# Designing a minibinder against 3-hexulose-6-phosphate isomerase

The target is a bacterial 3-hexulose-6-phosphate isomerase, an enzyme that interconverts sugar phosphates. The binder is a helical protein of 82 residues.

Target sequence: MKNSILKEIIESIEKIPEETYNDFINEIKSHSRIFVWGLGRSGMVGKAFAMRLRHLGKESFFIGEVCPPIDTNDLLIIVSKTGKPGMLLPPIKAAKKAKACTLCITAEKNHLTQLCKKSFILNIPSSIQFGGCLFEQTVFIFFDEVVERYRKKEGISFMDMEKNHANWE

Starting binder: SSSEQTAEFLRGEGGDLLSEVSTDEQADEIAAAYDNPTDEQLELTGKFLNLMFDIQDNGEGTIEELREVNDALIAAIRAARQ

A model of the two together, with the target as the first chain:
């Protein structure tokens, strides 16, 4: 193996079942407004995904930036490797009170999988990399694959996405 | 830490309801369990949080039910120290 980091990422991505992509895409399709939350590097990955959702024509927001109140028709996506509650709790409680749909992307069974209505557990193992970066790397690529599959399924051209792209990005 | 942030959240948002079912020491024990729970503790903390939110926000569930979950969670935490 020439690149052990690349090997870990490929193996992690290849383990994600096709049904996971299909189910997650269906949740995205079902909601016009999507809020994303996460801490640290998971939050950075979530924020990048929120931007792509906007390119696909969704009203997307990252919590902690200027956003409207969540309501019953909205989706909250929480990105967290370990799902430790802490600062993840306030947006979850707000979403539950609003009767919005709550969904998590995580590496393993944890507190988020007990709190969210729907859970996408990617079964991402410990990494040879510092800080367990494999989760964020895998989720970033997973999200990009989701975007491409959704784009194709909905008949969205690259030109359509460009029209939704901010002109200073 | 995550346990400190969880404790702060629960005391702020859980306020009167938390004081009805937990002592300060129990609340600290529960908050600490959020960092590295056993499978049983994980399930019970989920039940506790979901029930607490339901009582506060939806008027669904009872304080007696929350106290039962609190007592079971404390028992599971203390048993795991054995």
């Amino acid at each position: 193996m020439k690149n052990s980091i690349l090997k870990e990422i490929i193996e992690s991505i290849e383990k994600i079942p096709e049904e996971t992509y299909n189910d997650f895409i269906n949740e995205i399709k079902s909601h016009s407004r999507i809020f994303v939350w996460g801490l640290g590097r998971s939050g950075m990955v979530g924020k990048a995904f929120a931007m792509r959702l906007r390119h696909l024509g969704k009203e997307s927001f990252f919590i902690g930036e200027v956003c409207p109140p969540i309501d019953t028709n909205d989706l909250l996506i929480i990105v967290s490797k370990t799902g430790k509650p802490g600062m993840l709790l306030p947006p979850i409680k707000a979403a539950k009170k609003a009767k919005a749909c709550t969904l998590c992307i995580t590496a393993e069974k944890n507190h988020l999988t007990q709190l969210c209505k729907k859970s996408f557990i990617l079964n991402i193992p410990s990494s040879i990399q510092f800080g367990g970066c494999l989760f964020e790397q895998t989720v970033f690529i997973f999200f990009d694959e989701v975007v491409e599959r959704y784009r194709k399924k909905e008949g969205i051209s690259f030109m359509d996405m460009e029209k939704n792209h901010a002109n200073w990005e | 830490s995550s346990s400190e942030q969880t404790a702060e959240f629960l005391r702020g948002e859980g306020g009167d309801l938390l004081s009805e079912v937990s002592t300060d020491e129990q609340a600290d024990e529960i908050a600490a369990a959020y960092d590295n729970p056993t499978d049983e503790q994980l399930e019970l903390t989920g039940k506790f949080l979901n029930l607490m939110f339901d009582i506060q926000d939806n008027g669904e569930g009872t304080i007696e039910e929350l106290r039962e979950v609190n007592d079971a969670l404390i028992a599971a935490i203390r048993a795991a120290r054995q």

The site spans helices and loops of the target. It combines nonpolar residues (P85, M87, L89, P90, L115) with H111, Q114, exposed backbone at G86 and several lysines, including K84, K93, K96 and K97. All structures and binding effects described here are computed, not measured. Each variant is compared with its parent, the best design up to that point.

## Q5E

When Q5E is put into the binder, predicted affinity holds. Glutamine in helix 1 rests against target G86 and M87, and the similarly shaped glutamate does the same. The parent is kept.

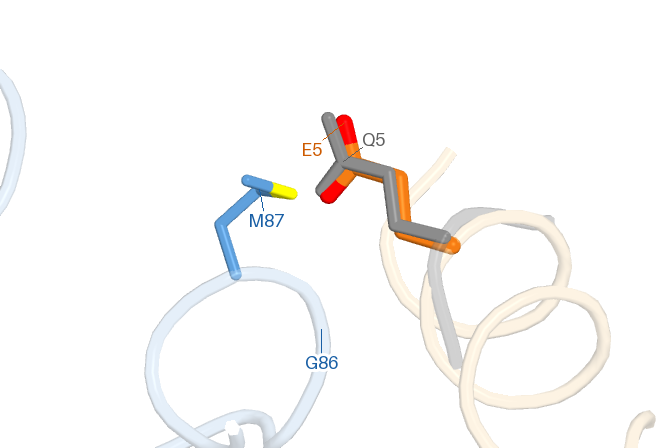
Q5E beside target G86 and M87, with the old side chain in gray, the new one in orange and the target's residues in blue. Dashes in these pictures mark polar contacts in a single prediction; the text goes by what most predictions agree on, which may be fewer bonds.

## F53D

With F53D, predicted affinity drops sharply. The phenylalanine in helix 3 lies against target K93 and K96, whereas the variant has no reliable bound structure. Aspartate might seem a natural partner for lysine, but much of a lysine side chain is hydrocarbon, which a ring probably covers better. F53 stays.

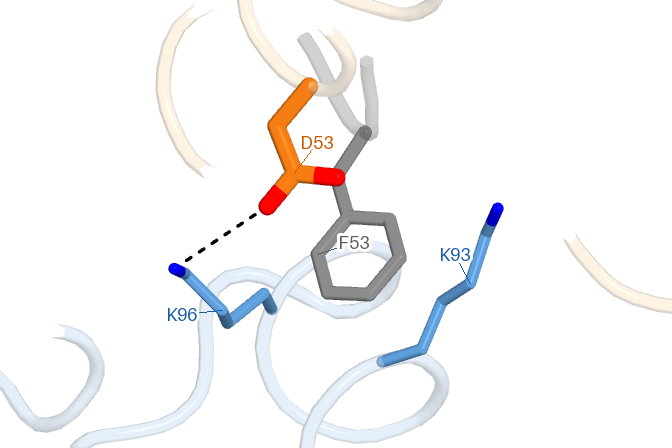
F53D with target K93 and K96.

## F53M and D57F

In the F53M/D57F variant, predicted recognition of the target is poorer than in the parent. Methionine keeps the contact with target K96 but loses K93. Further along helix 3, the new phenylalanine touches target K93 and K97 but cannot form the salt bridge that D57 makes to K93. Either loss could matter, and neither replacement is kept.

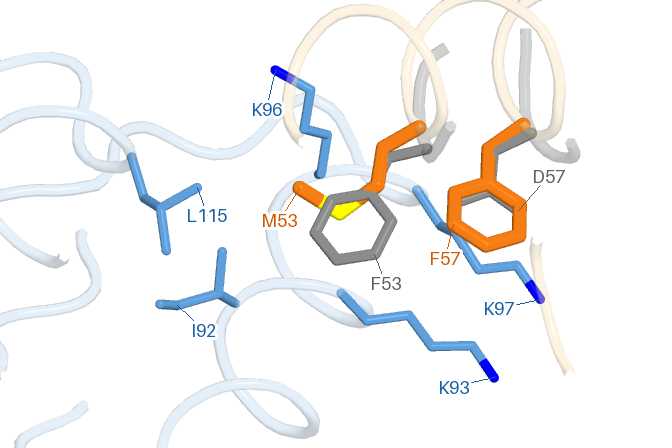
F53M and D57F near target K93, K96 and K97.

## Q5E and Y34W

When Q5E and Y34W enter together, predicted affinity rises. E5 now hydrogen-bonds to the backbone of target G86. In helix 2, tryptophan preserves tyrosine's contacts with target H111, trades packing on P85 for L89, and adds a hydrogen bond to the K84 backbone. Binder T6 and T45 each lose a hydrogen bond.

Because Q5E alone is neutral, the gain probably comes from the larger ring, alone or in cooperation with E5. This variant becomes the parent.

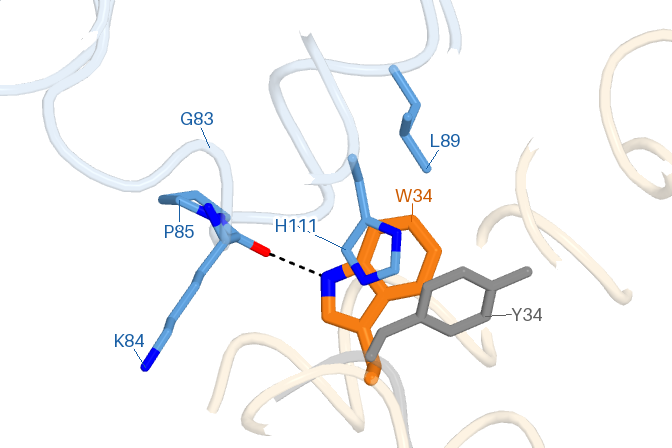
Y34W among target K84, P85, L89 and H111.

## A31I

A31I improves predicted affinity over the parent. Neither side chain at this helix 2 position makes a lasting contact with the target, so the contacts do not explain the gain. Isoleucine may help the binder's own packing, and it is carried forward.

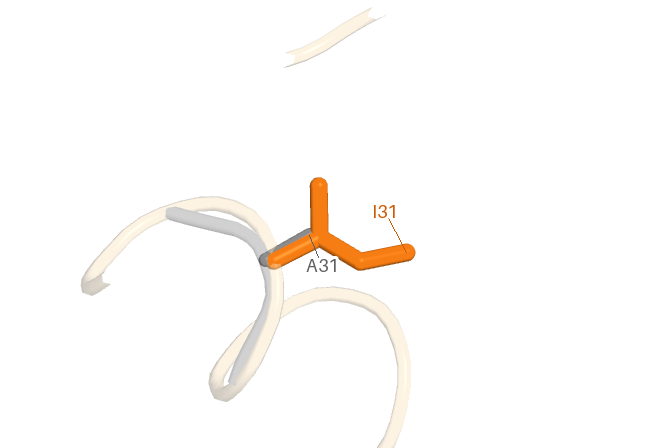
A31I, with no target residue close enough to be drawn.

## T45V

In the T45V variant, modelled recognition is weaker. Both side chains at this helix 3 position touch target H111, while binder S2 loses its contact with target K84. Threonine's hydroxyl may suit the histidine better than a methyl does, although it makes no hydrogen bond to H111 in this parent. T45 stays.

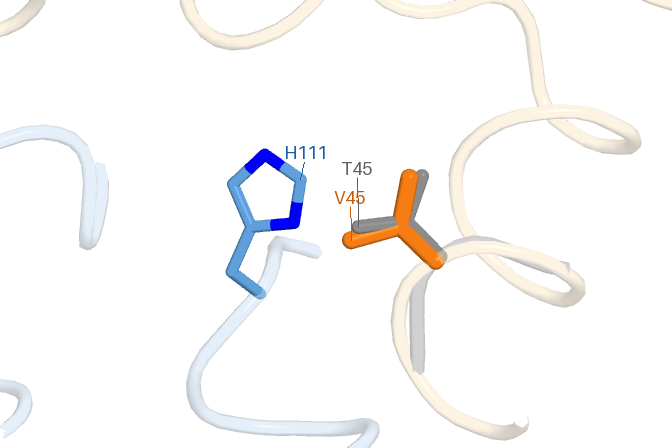
T45V beside target H111.

## D57S

When D57S is introduced, predicted affinity falls steeply. Aspartate forms a salt bridge with target K93 and lies against K97, but with serine the complex cannot be modelled with confidence. The short, neutral side chain probably supplies neither the charge nor the surface these lysines favor. The parent is unchanged.

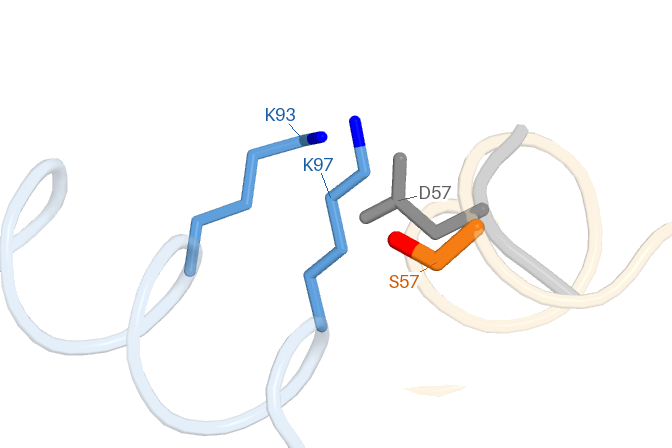
D57S laid onto the parent's pose, with target K93 and K97.

## E5Q and E13Q

Together, E5Q and E13Q diminish predicted affinity. Q5 still touches target G86 and M87 but lacks the hydrogen bond to G86. Also in helix 1, Q13 reaches target K93, whereas E13 has no persistent contact in this parent. Binder W34 loses its hold on target K84 and L89.

Removing negative charge near a lysine-rich surface may be costly, but the two effects cannot be separated. Both glutamates stay.

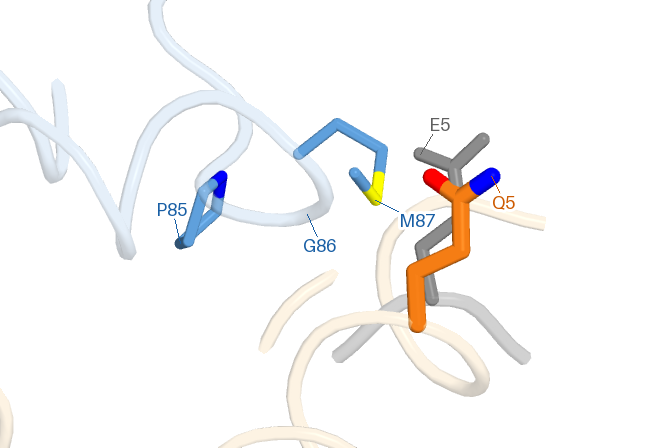
E5Q near target P85, G86 and M87.

## L42Y

In the L42Y variant, predicted recognition is far poorer. Leucine in helix 3 packs against target K109, N110, H111 and Q114. Tyrosine keeps these contacts and adds hydrogen bonds to T113 and the N110 backbone.

Elsewhere, however, binder E5 loses its bond to target G86, and binder W34 loses target K84 and L89. The bulkier ring may shift the whole binder, so that local gains cost more valuable contacts. L42 stays.

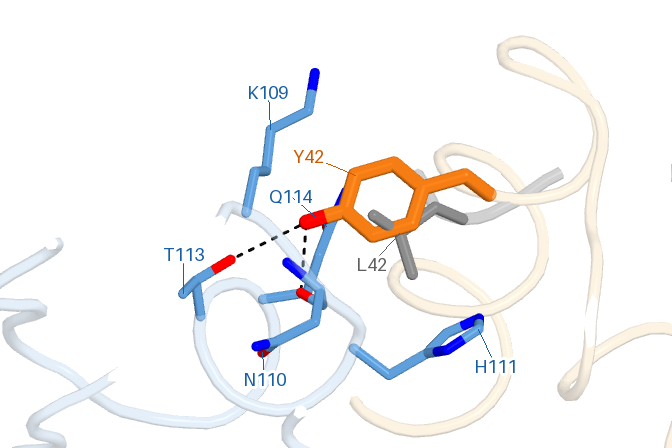
L42Y among target K109, N110, H111, T113 and Q114.

## F9V and E43M

When F9V and E43M are combined, predicted affinity falls. F9 in helix 1 spans target L89, P90 and K93. The smaller valine keeps P90 but otherwise touches G86 and M87, and binder E5 loses its contacts with G86. Position 43 in helix 3 only grazes target Q114 with either side chain.

The lost ring is a plausible cause, though it is not tested alone. Neither replacement is kept.

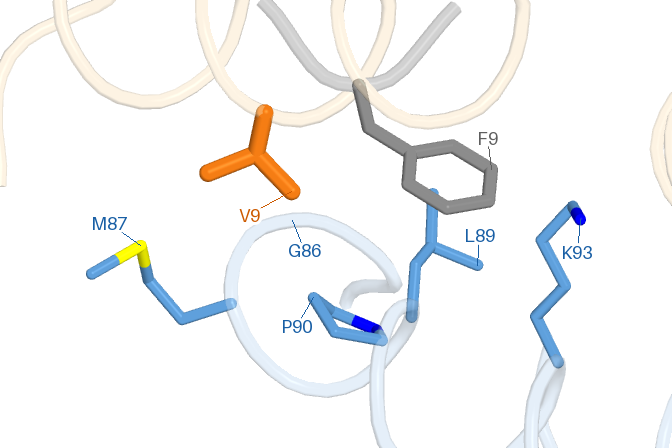
F9V with target G86, M87, L89, P90 and K93.

## E5R

E5R greatly reduces predicted affinity. Arginine still lies against target G86 and M87 but loses the hydrogen bond to the G86 backbone. Glutamine also lacks that bond and is tolerated in the starting design, so arginine's length or positive charge probably adds a penalty. E5 stays.

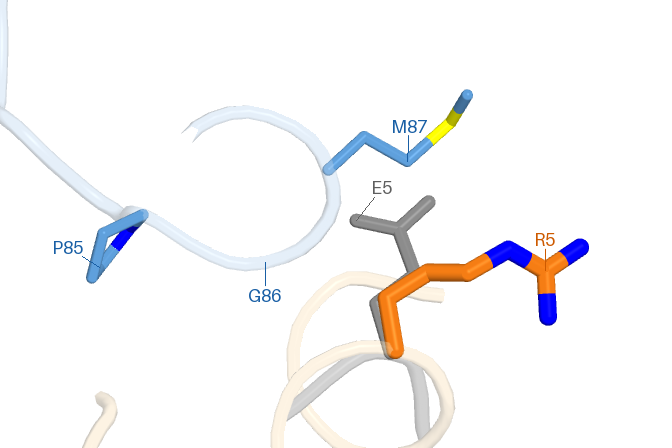
E5R near target P85, G86 and M87.

## G14M

In the G14M variant, predicted recognition improves. Glycine in helix 1 has no stable contact with the target, whereas methionine packs against target K93. Binder E5 also gains a hydrogen bond to the backbone of target M87, and binder Q56 gains one to K93.

Methionine probably helps by covering the lysine's hydrocarbon stem, and it may also steady the helix. This variant becomes the parent.

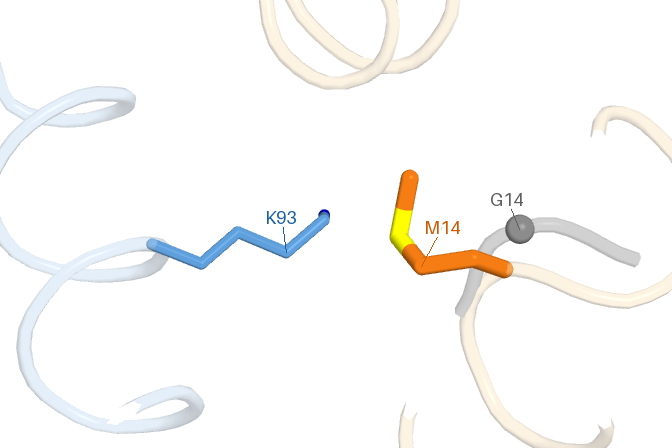
G14M beside target K93.

## G46E and R81A

When G46E and R81A are made together, predicted affinity drops sharply and no dependable bound structure emerges. G46 in helix 3 just brushes target Q114 and L115, while R81 in helix 4 has no lasting target contact. Glutamate may crowd the interface, but an effect of R81A on the binder's fold cannot be excluded. The parent is kept.

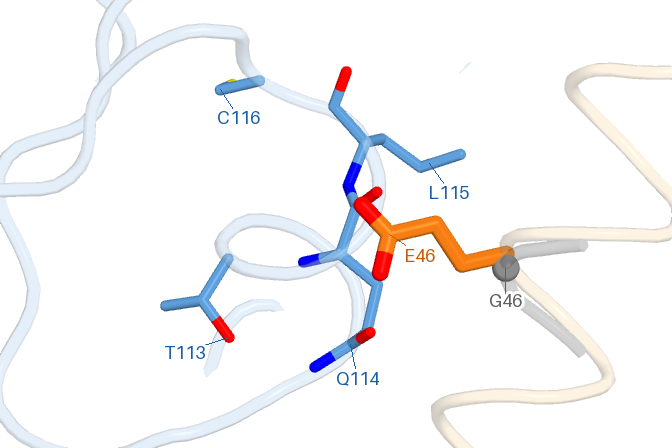
G46E laid onto the parent's pose, near target Q114 and L115.

## Q56E

Q56E leaves predicted affinity about level with the parent. The hydrogen bond from this helix 3 position to target K93 becomes a salt bridge, but binder E13 loses the salt bridge it has by now formed with the same lysine. Binder E5 also loses its bond to target M87. One acidic partner seems simply to displace another, and Q56 stays.

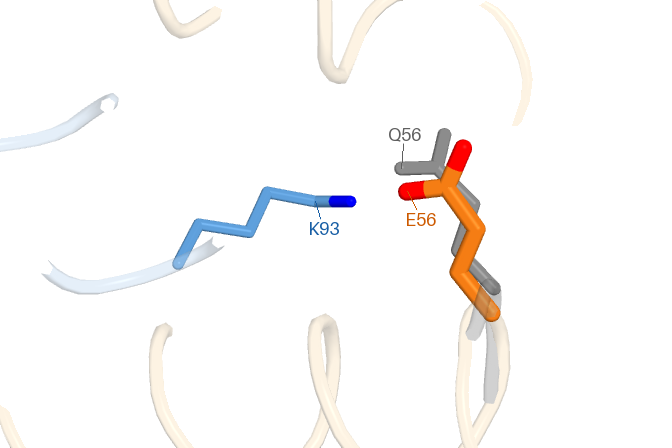
Q56E beside target K93.

## G46D and N50D

In the G46D/N50D variant, predicted recognition is much poorer, and the binder's placement is uncertain. N50 in helix 3 hydrogen-bonds to target K96 and the Q114 backbone. Aspartate lacks the amide group that can donate such a backbone bond, and D46 would put a charge beside target L115.

Both variants with an acid at position 46 fare badly, which suggests limited room or tolerance for charge, but each carries a second replacement. Neither G46D nor N50D is kept.

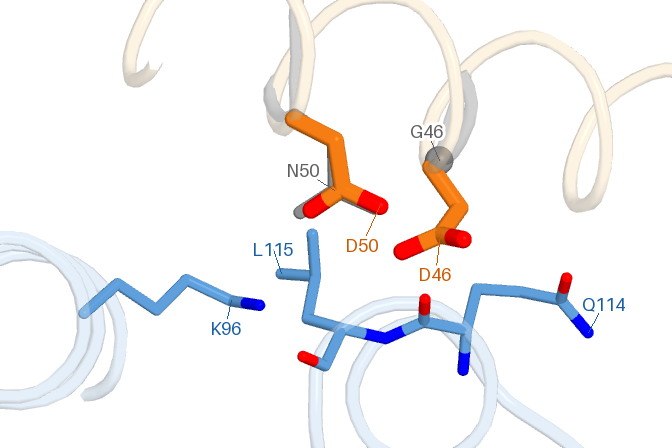
G46D and N50D laid onto the parent's pose, with target K96, Q114 and L115.

## The final design

The best design carries Q5E, G14M, A31I and Y34W. It is predicted to bind far better than the starting design, and its interface is modelled with confidence.

Final binder: SSSEETAEFLRGEMGDLLSEVSTDEQADEIIAAWDNPTDEQLELTGKFLNLMFDIQDNGEGTIEELREVNDALIAAIRAARQ

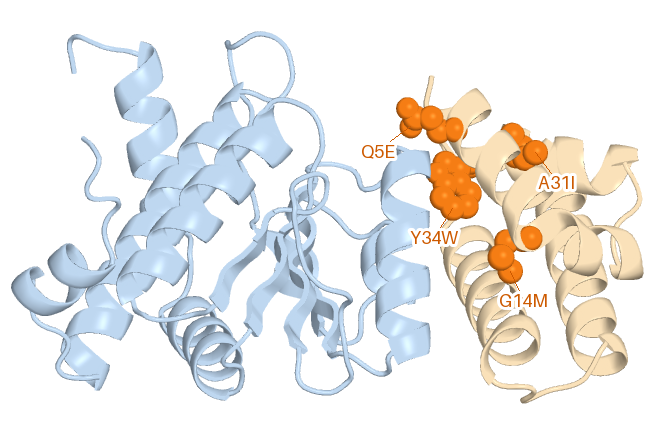
The final complex, with the target in pale blue, the binder in pale orange and the side chains that differ from the start as orange spheres.

## What this target wants from a binder

The predictions favor meeting the target's lysines with both nonpolar surface and well-placed polar groups. Binder F9, M14 and F53 cover target K93, with F9 extending to L89 and P90 and F53 to K96. Binder D57 supplies a salt bridge to K93, supported by E13 and Q56, and a further acid at position 56 adds nothing.

They also favor E5 against the target backbone at G86 and M87, and W34 bridging target K84, L89 and H111. Along helix 3, the preferred designs keep L42 and T45 against target H111, a small G46, and the N50 amide between target K96 and Q114. Isoleucine at binder position 31 helps without steadily touching the target.

The changes the predictions most clearly disfavor are arginine at binder position 5, tyrosine at 42, aspartate at 53 and serine at 57. Valine at 45 and, less certainly, acids at 46 are also best avoided.